Designing a minibinder against a tail fiber assembly protein

The most distinctive residue at this site is a phenylalanine, set in a greasy loop beside one of the target's beta strands. The target is a tail fiber assembly protein, possibly just one domain of it, and the binder is a 65-residue miniprotein. All structures and effects on binding here are computed estimates that have not been tested experimentally.

Target sequence: MQLSFFNFTEYNPQRTAETLPLIKQGVVFIKDNNGNDWRKLAKELAKNKELVHYIVVDKYNAVAAYANDPTLLFPVNCDLYIVESVPVDKFADCYYEWSYVNGKFVKHSELQKVIAEERLQEEQAWVEGQLDTEEDEERIIALHKFRADLLLLVMSDAPHIDWPVRP

Starting binder: MSSRRLAELVAFRLRSGRMVFVPIYFDDDGTVSAEPVAGYDKLSPEEREDLETLARDYVEEEARR

Modelled complex:
């Protein structure tokens, strides 16, 4: 069973007895990069009651939507994944709170905090390297202030952190 | 008290070019209905009339099937 479907984009379906009324009603059709029409695919997937967790992931890896029933989703310009579990109860209420990267869920606040912590480590290494070789007294004072300012940062405020400027 | 089942999410293209998503429900007694979209208040009056026509026509056609 295919468990991922990529890059659903809008298309103009062939006019048939099935599609013509929908076309006249202004219904939008999308298909994945393998040509699977979403309306048909969703109905076929819904027949398998063992497939329970459907996520829609945008091009920035953010989880845009979740449902237990794929016919309740419309993954335009997104990927669709069928997963064995979701990270929290009531995941449908977690609109854009999570990313799905390499098969794993990462909460956005945690991702931003990790990025900020990596930057903090980089800035701390930089200032220590500068202090090891700097001989100008005024710049040494500025480097100490920069280092002290780094220690005052609160990583849980990410991404809204006022990074001090390297002297 | 009728039970309502969310049957599908349908995307419509308005004449303005905007794409909107409309949840469509089937009741246990065979009635078909649509709910207002999120962000309905952000649509122009022309867009609202367009959407209401499209959704009504879709519901009426689905009810005949």
């Amino acid at each position: 069973m295919q468990l991922s479907f990529f890059n659903f984009t809008e298309y103009n379906p062939q006019r048939t007895a099935e599609t013509l009324p929908l076309i006249k009603q202004g219904v939008v059709f999308i298909k994945d990069n393998n040509g699977n029409d979403w309306r048909k695919l969703a109905k076929e997937l819904a027949k398998n009651k063992e497939l329970v967790h459907y996520i829609v992931v945008d091009k920035y890896n953010a989880v845009a939507a979740y449902a237990n029933d794929p016919t309740l989703l419309f993954p335009v310009n997104c990927d669709l994944y069928i997963v064995e579990s979701v990270p929290v109860d009531k995941f449908a209420d977690c609109y854009y709170e999570w990313s799905y990267v390499n098969g794993k869920f990462v909460k956005h606040s945690e991702l931003q905090k990790v990025i900020a912590e990596e930057r903090l480590q980089e800035e701390q290494a930089w200032v220590e390297g500068q202090l090891d070789t700097e001989e100008d007294e005024e710049r040494i004072i500025a480097l100490h202030k920069f280092r002290a300012d780094l220690l005052l940062l609160v990583m849980s405020d990410a991404p809204h952190i006022d990074w001090p400027v390297r002297p | 008290m009728s039970s309502r089942r969310l049957a599908e999410l349908v995307a419509f293209r308005l004449r303005s070019g905007r794409m909107v998503f409309v949840p469509i429900y089937f009741d246990d007694d065979g009635t078909v209905s649509a709910e207002p979209v999120a962000g309905y208040d952000k649509l122009s009056p022309e867009e609202r009339e367009d959407l209401e026509t499209l959704a009504r026509d879709y519901v009426e056609e689905e009810a005949r099937r």

That phenylalanine is the target's F74. The binder's first strand runs past it, making backbone hydrogen bonds to target T71, V28 and G26, with salt bridges from binder E8 to target R39 and from binder R13 to target E10. The second strand lies against target V28, F74 and V76, while the helix meets target L22, Q25, V27 and R39. Every change below is made in the binder, and each step is compared with the current lead, initially the starting design.

Step 1 is A11G/F12V/R13K, and the sequence containing it is predicted to bind more loosely, so it is dropped. In the lead, these first-strand residues cover the middle of the site: A11 touches target V28 and F74, F12 rests on target V27, and R13 pairs with target E10. The variant has no reliable pose to inspect. Lysine keeps the charge, but glycine and valine both remove nonpolar surface, which may be the cost.

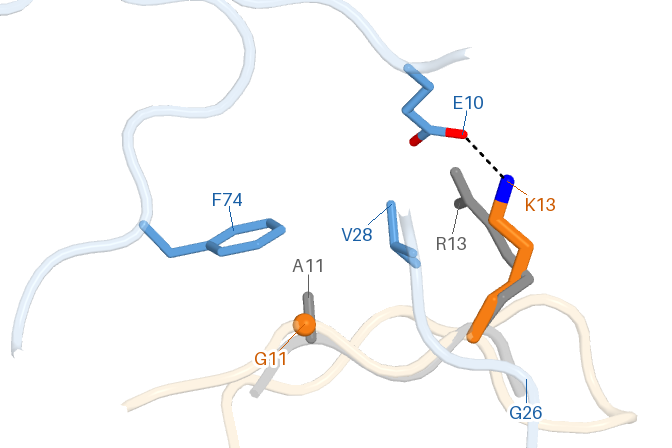
A11G and R13K near target E10, G26, V28 and F74, with old side chains in gray, new ones in orange and target residues in blue. In every panel, a dashed line is a polar contact in that particular model; the text counts only contacts that most of the models share.

Step 2 tries E8A/Y58Q/R65W; the computed verdict is strongly detrimental, and the lead stays. Alanine cannot make E8's salt bridge to target R39, and glutamine lacks the ring that Y58, on the helix, lays over target L22 and V27. The terminal R65 only grazes the target. With no trustworthy pose, I suspect the first two changes but cannot separate them.

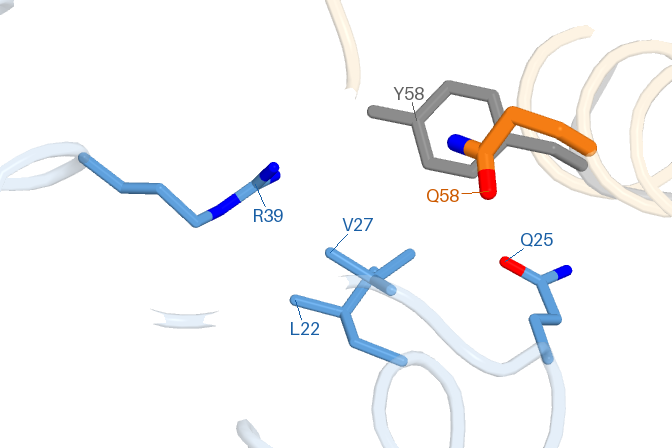
Y58Q beside target L22, Q25, V27 and R39.

Step 3 makes A11L/E61P/R65M. Versus the current lead, this is probably the weaker binder, and it is set aside. Again the model cannot place it with confidence. Leucine may crowd the space where A11 meets target V28 and F74, while proline could distort the helix where E61 touches target Q25.

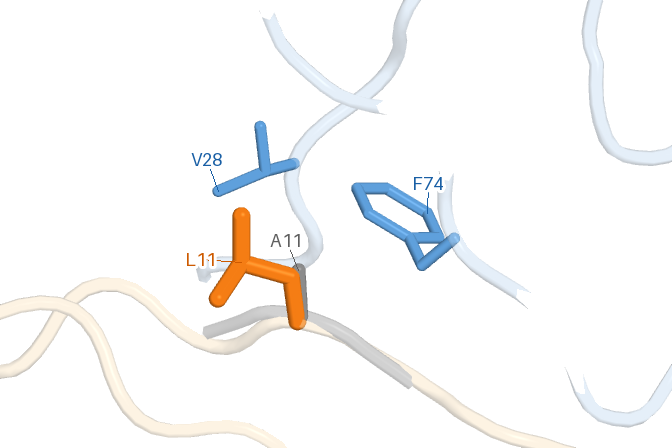
A11L next to target V28 and F74.

Step 4 brings in E8R/R13I/Y58D, and this sequence is expected to hold the target more loosely, leaving the lead unchanged. No dependable pose emerges, but the chemistry suggests reasons. Position 8 now offers a positive charge to target R39, position 13 has none for target E10, and an aspartate replaces the ring on target L22 and V27.

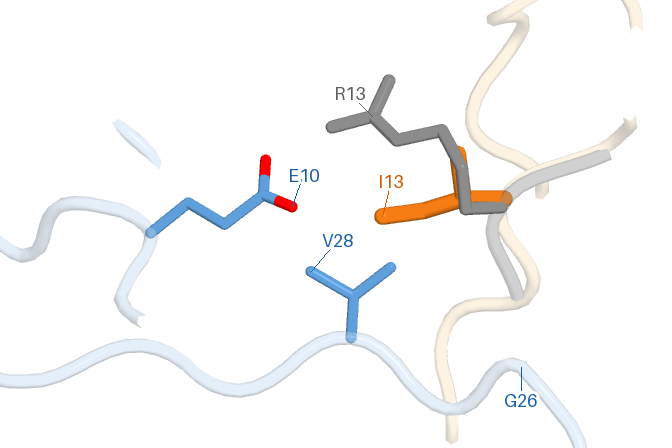
R13I, with the variant laid onto the earlier design's pose, near target E10, G26 and V28.

Step 5 is L6R/M19R; the predicted verdict is beneficial, and it becomes the current lead. On the second strand, M19 lay against target V28 and V76. R19 keeps that packing through its long hydrocarbon stem and adds a salt bridge to target E10. R6 looks less helpful, since it gives up L6's contact with target L72 and sits near the like-charged target K43. Meanwhile binder A7 picks up L72, and binder F21 loses target V76. R19 is the likelier source of the gain, though it is never tested alone.

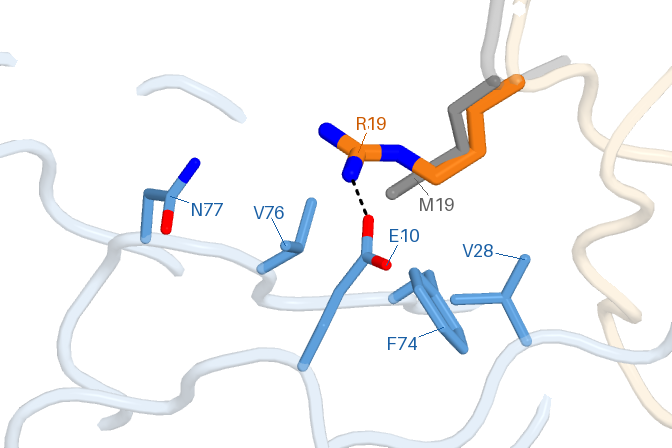
M19R among target E10, V28, F74, V76 and N77.

Step 6 tests F21Y/Y58F/E61Y. Against the current lead, this variant is probably the stronger binder, so all three changes carry forward. Y21 stays on target F74, as F21 did. F58 gives up the hydrogen bond to target R39 but still covers L22 and V27, suggesting that the ring matters more than the hydroxyl. E61 had only brushed target Q25 in the lead, whereas Y61 settles on target P21. Aromatic rings stack well on proline, so that contact plausibly helps.

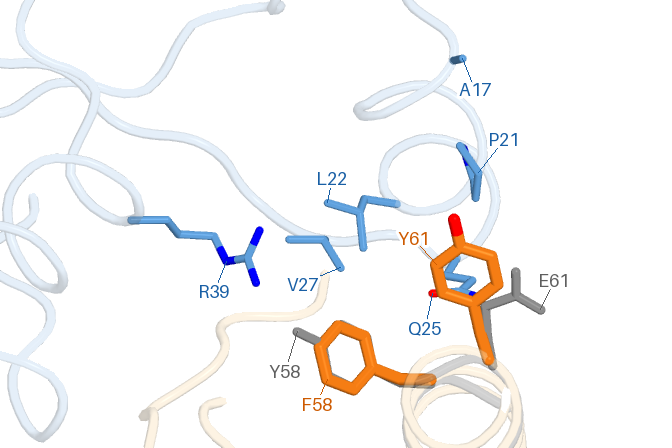
Y58F and E61Y facing target A17, P21, L22, Q25, V27 and R39.

Step 7 introduces E8R/L9V/F58S, a sequence predicted to bind far more loosely, and it is discarded. The pose is too uncertain to read. E8R again reverses the charge facing target R39, valine has less reach than L9 toward target L72 and L73, and serine cannot cover target L22 and V27 as F58 does. Any or all could contribute.

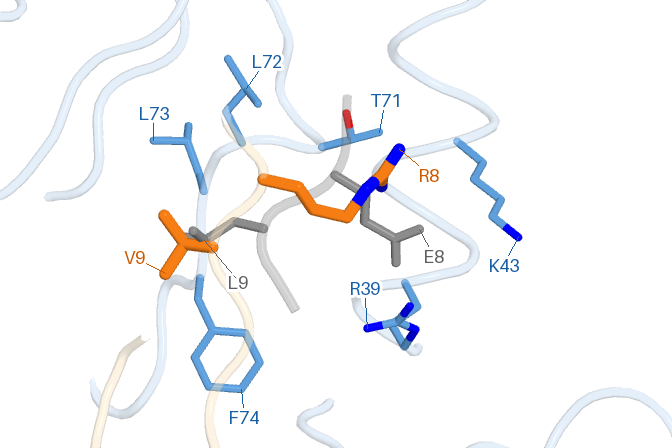
L9V and E8R near target R39, K43, T71, L72, L73 and F74.

Step 8 makes A7K/F26Y/S33T/D57A; the modelled effect is beneficial, and this takes over as the lead. K7 retains A7's backbone hydrogen bond to target T71 and lays its longer side chain on target L72. Binder Y26 now just reaches target R39, position 33 stays out of contact, and position 57 still only skims target Q25. Binder L9 also loses its contact with target L73. The extra packing from K7 may help, but the contacts do not clearly account for the gain.

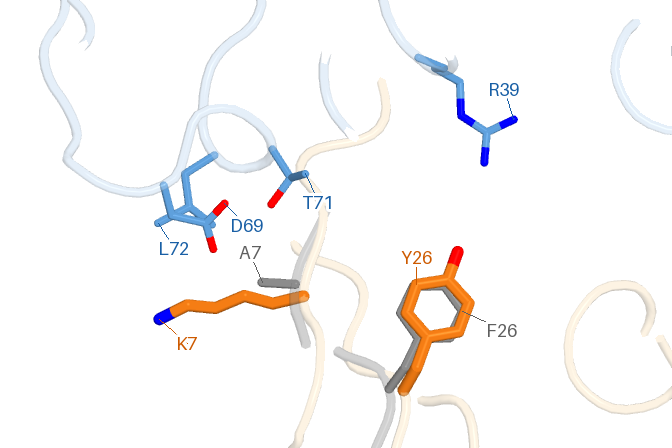
A7K and F26Y with target R39, D69, T71 and L72.

Step 9 is A11K/R13N/Y61F. Compared with the current lead, it is probably a much weaker binder, and it goes no further. There is no convincing pose. Lysine would push a long, charged side chain into A11's nonpolar spot by target V28 and F74, and asparagine cannot replace R13's salt bridge to target E10. Y61F keeps a ring available for target P21 and seems the mildest of the three.

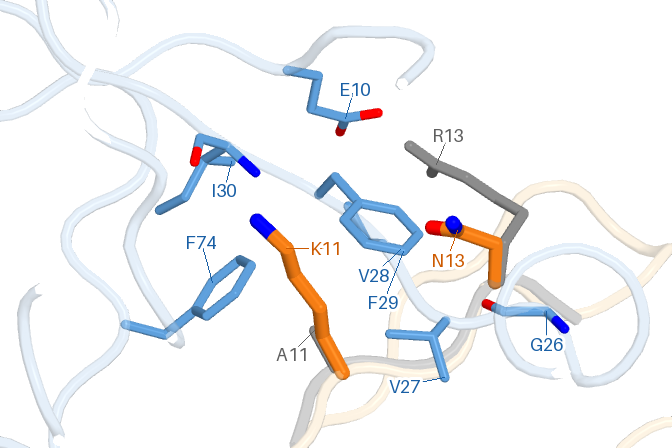
A11K and R13N, with the variant laid onto the earlier design's pose, near target E10, G26, V28, I30 and F74.

Step 10 tries A11G/Y61Q, and the sequence is computed to bind more loosely, so the lead holds. G11 keeps the backbone hydrogen bond to target V28 but loses the packing against V28 and F74. Q61 still touches target P21, though without a ring. Alanine's methyl group therefore seems to do useful work, with the caveat that the change at 61 may share the cost.

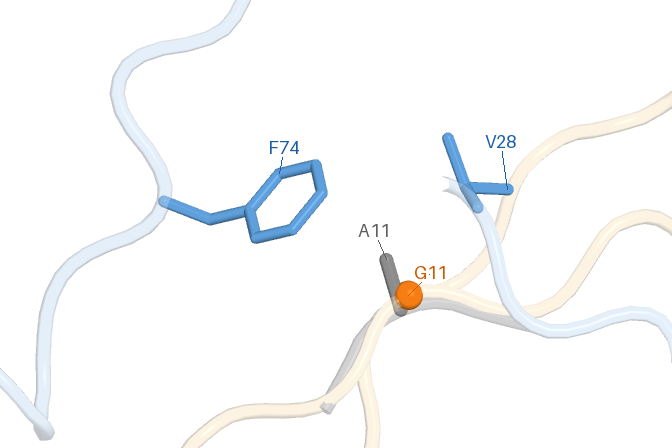
A11G beside target V28 and F74.

Step 11 brings in S2L/P23L/R64A; the prediction comes out beneficial, and the variant is the new lead. Positions 2 and 64 make no lasting target contact before or after. L23, on the second strand, lightly touches target L72, which P23 did not, and binder L9 regains target L73. Replacing a proline may let the strand form more regularly and seat its neighbor better, but that is an inference from a combined change.

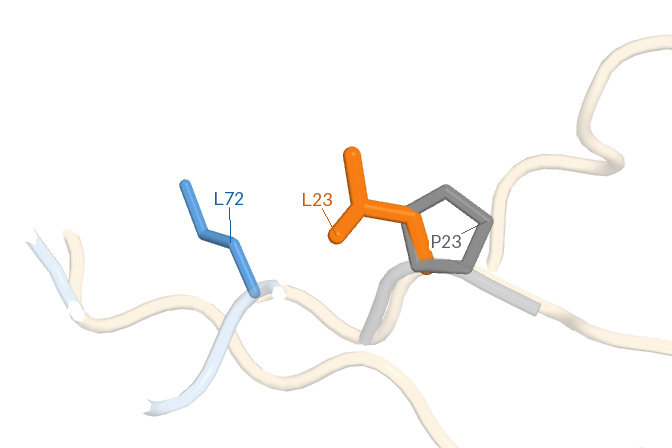
P23L near target L72.

Step 12 tests E8Q/A11R/F58L/E62D. Versus the current lead, this is probably by far the weaker binder, and it is not kept. The model finds no firm placement. Glutamine removes the charge paired with target R39, arginine is probably too large and polar for A11's spot, and leucine replaces a ring that by now rests on target L22, V27 and R39. E62 had only a glancing contact with target L22.

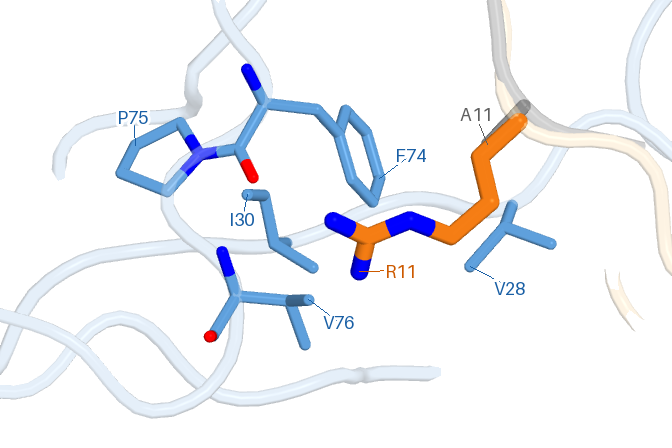
A11R, with the variant laid onto the earlier design's pose, near target V28, I30, F74, P75 and V76.

Step 13 makes R48K/T53E, and this sequence is predicted to bind about as tightly as the lead, which stays in place. Both positions are on the helix and make no steady contact with the target in either version, which fits the lack of effect.

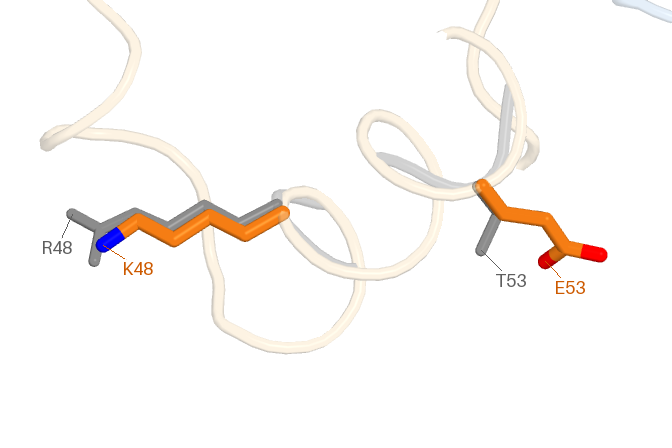
R48K and T53E, with no target residue close enough to draw.

Step 14 is R6S/L23I/E62K; the computed verdict is detrimental, and none of it carries forward. S6 removes the like charge near target K43, but K62, replacing the glutamate that grazed target L22, puts a new one near target R39. I23 also loses the light touch on target L72. Those costs presumably outweigh any relief at position 6 and a new contact between binder Y61 and target L22.

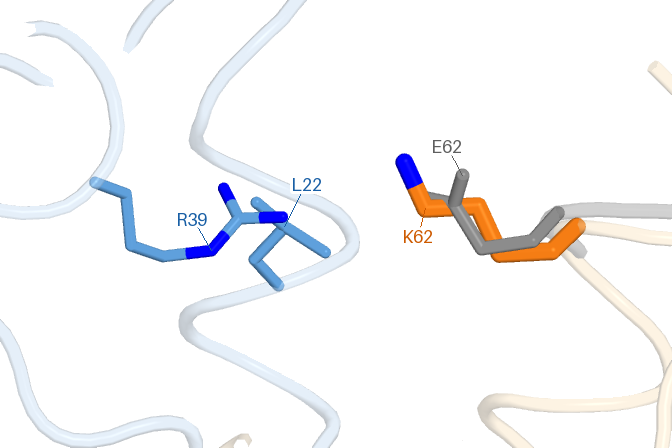
E62K near target L22 and R39.

Step 15 introduces L9Q/F12M/R13Q. Next to the current lead, it is probably a much weaker binder, and it is dropped. The backbone hydrogen bonds to target T71 and G26 survive. Q9 still touches target L72 and even hydrogen bonds to its backbone, but loses L73. M12 only skims the stretch around target V27, where F12 sat firmly, and Q13 loses the salt bridge to target E10. Binder E8 gains a contact with target T71, while binder R19 loses target V76. Strand pairing alone is apparently not enough without well-matched side chains.

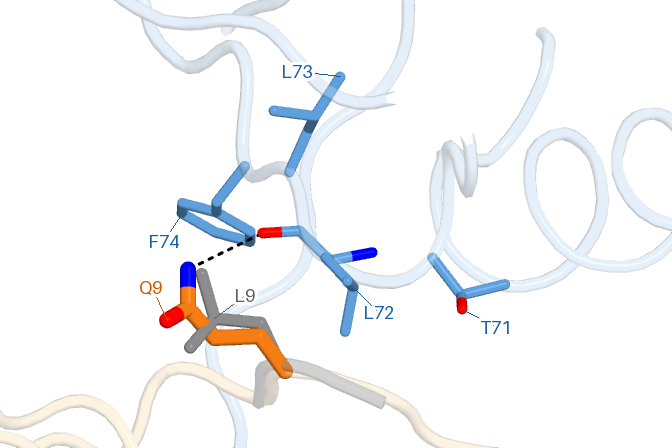
L9Q alongside target T71, L72, L73 and F74.

Step 16 tries D28E/T53E, and the sequence is expected to bind with essentially unchanged tightness, so the lead is retained. Binder position 28 is in a loop and 53 is on the helix, and neither engages the target before or after.

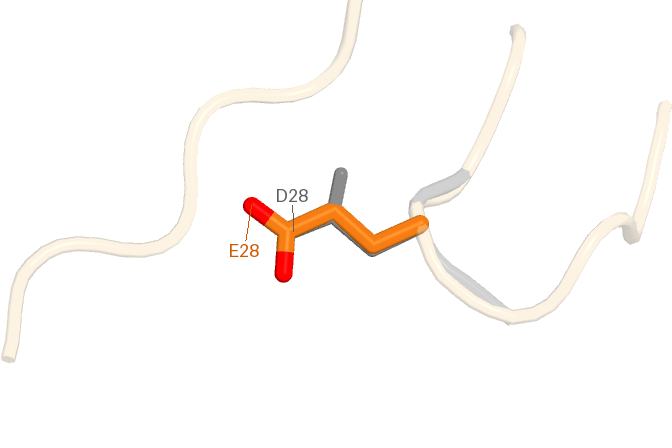
D28E, with the old binder laid onto the new pose and no target residue close enough to draw.

The best design overall is the one from step 11, which also carries the changes from steps 5, 6 and 8. It is predicted to bind far better than the starting design, and its interface is modelled with confidence.

Final binder: MLSRRRKELVAFRLRSGRRVYVLIYYDDDGTVTAEPVAGYDKLSPEEREDLETLARAFVEYEAAR

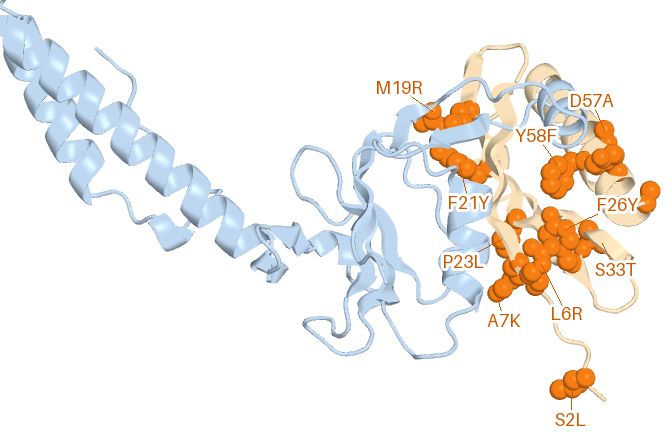
The whole final complex, with the target in pale blue, the binder in pale orange and the side chains that differ from the start as orange spheres.

So what does this target want? The predictions favor a first strand that hydrogen bonds to target T71, V28 and G26 and brings nonpolar side chains with it: L9 for target L72 and L73, V10 and F12 for target V27, and the small A11 for target V28 and F74. They favor an acid at binder position 8 facing target R39, and arginines at 13 and 19 facing target E10. Rings suit position 21 against target F74, 58 against target L22 and V27, and 61 against target P21. Binder K7 on target L72 and binder L54 on target Q25 fill out the edges.

The predictions disfavor glycine or bulky residues at binder position 11, loss of the charges at 8 and 13, nonaromatic replacements at 58, and added positive charge near target R39. These changes all came in groups, so read them as recurring patterns or likely explanations, with no single position proven responsible.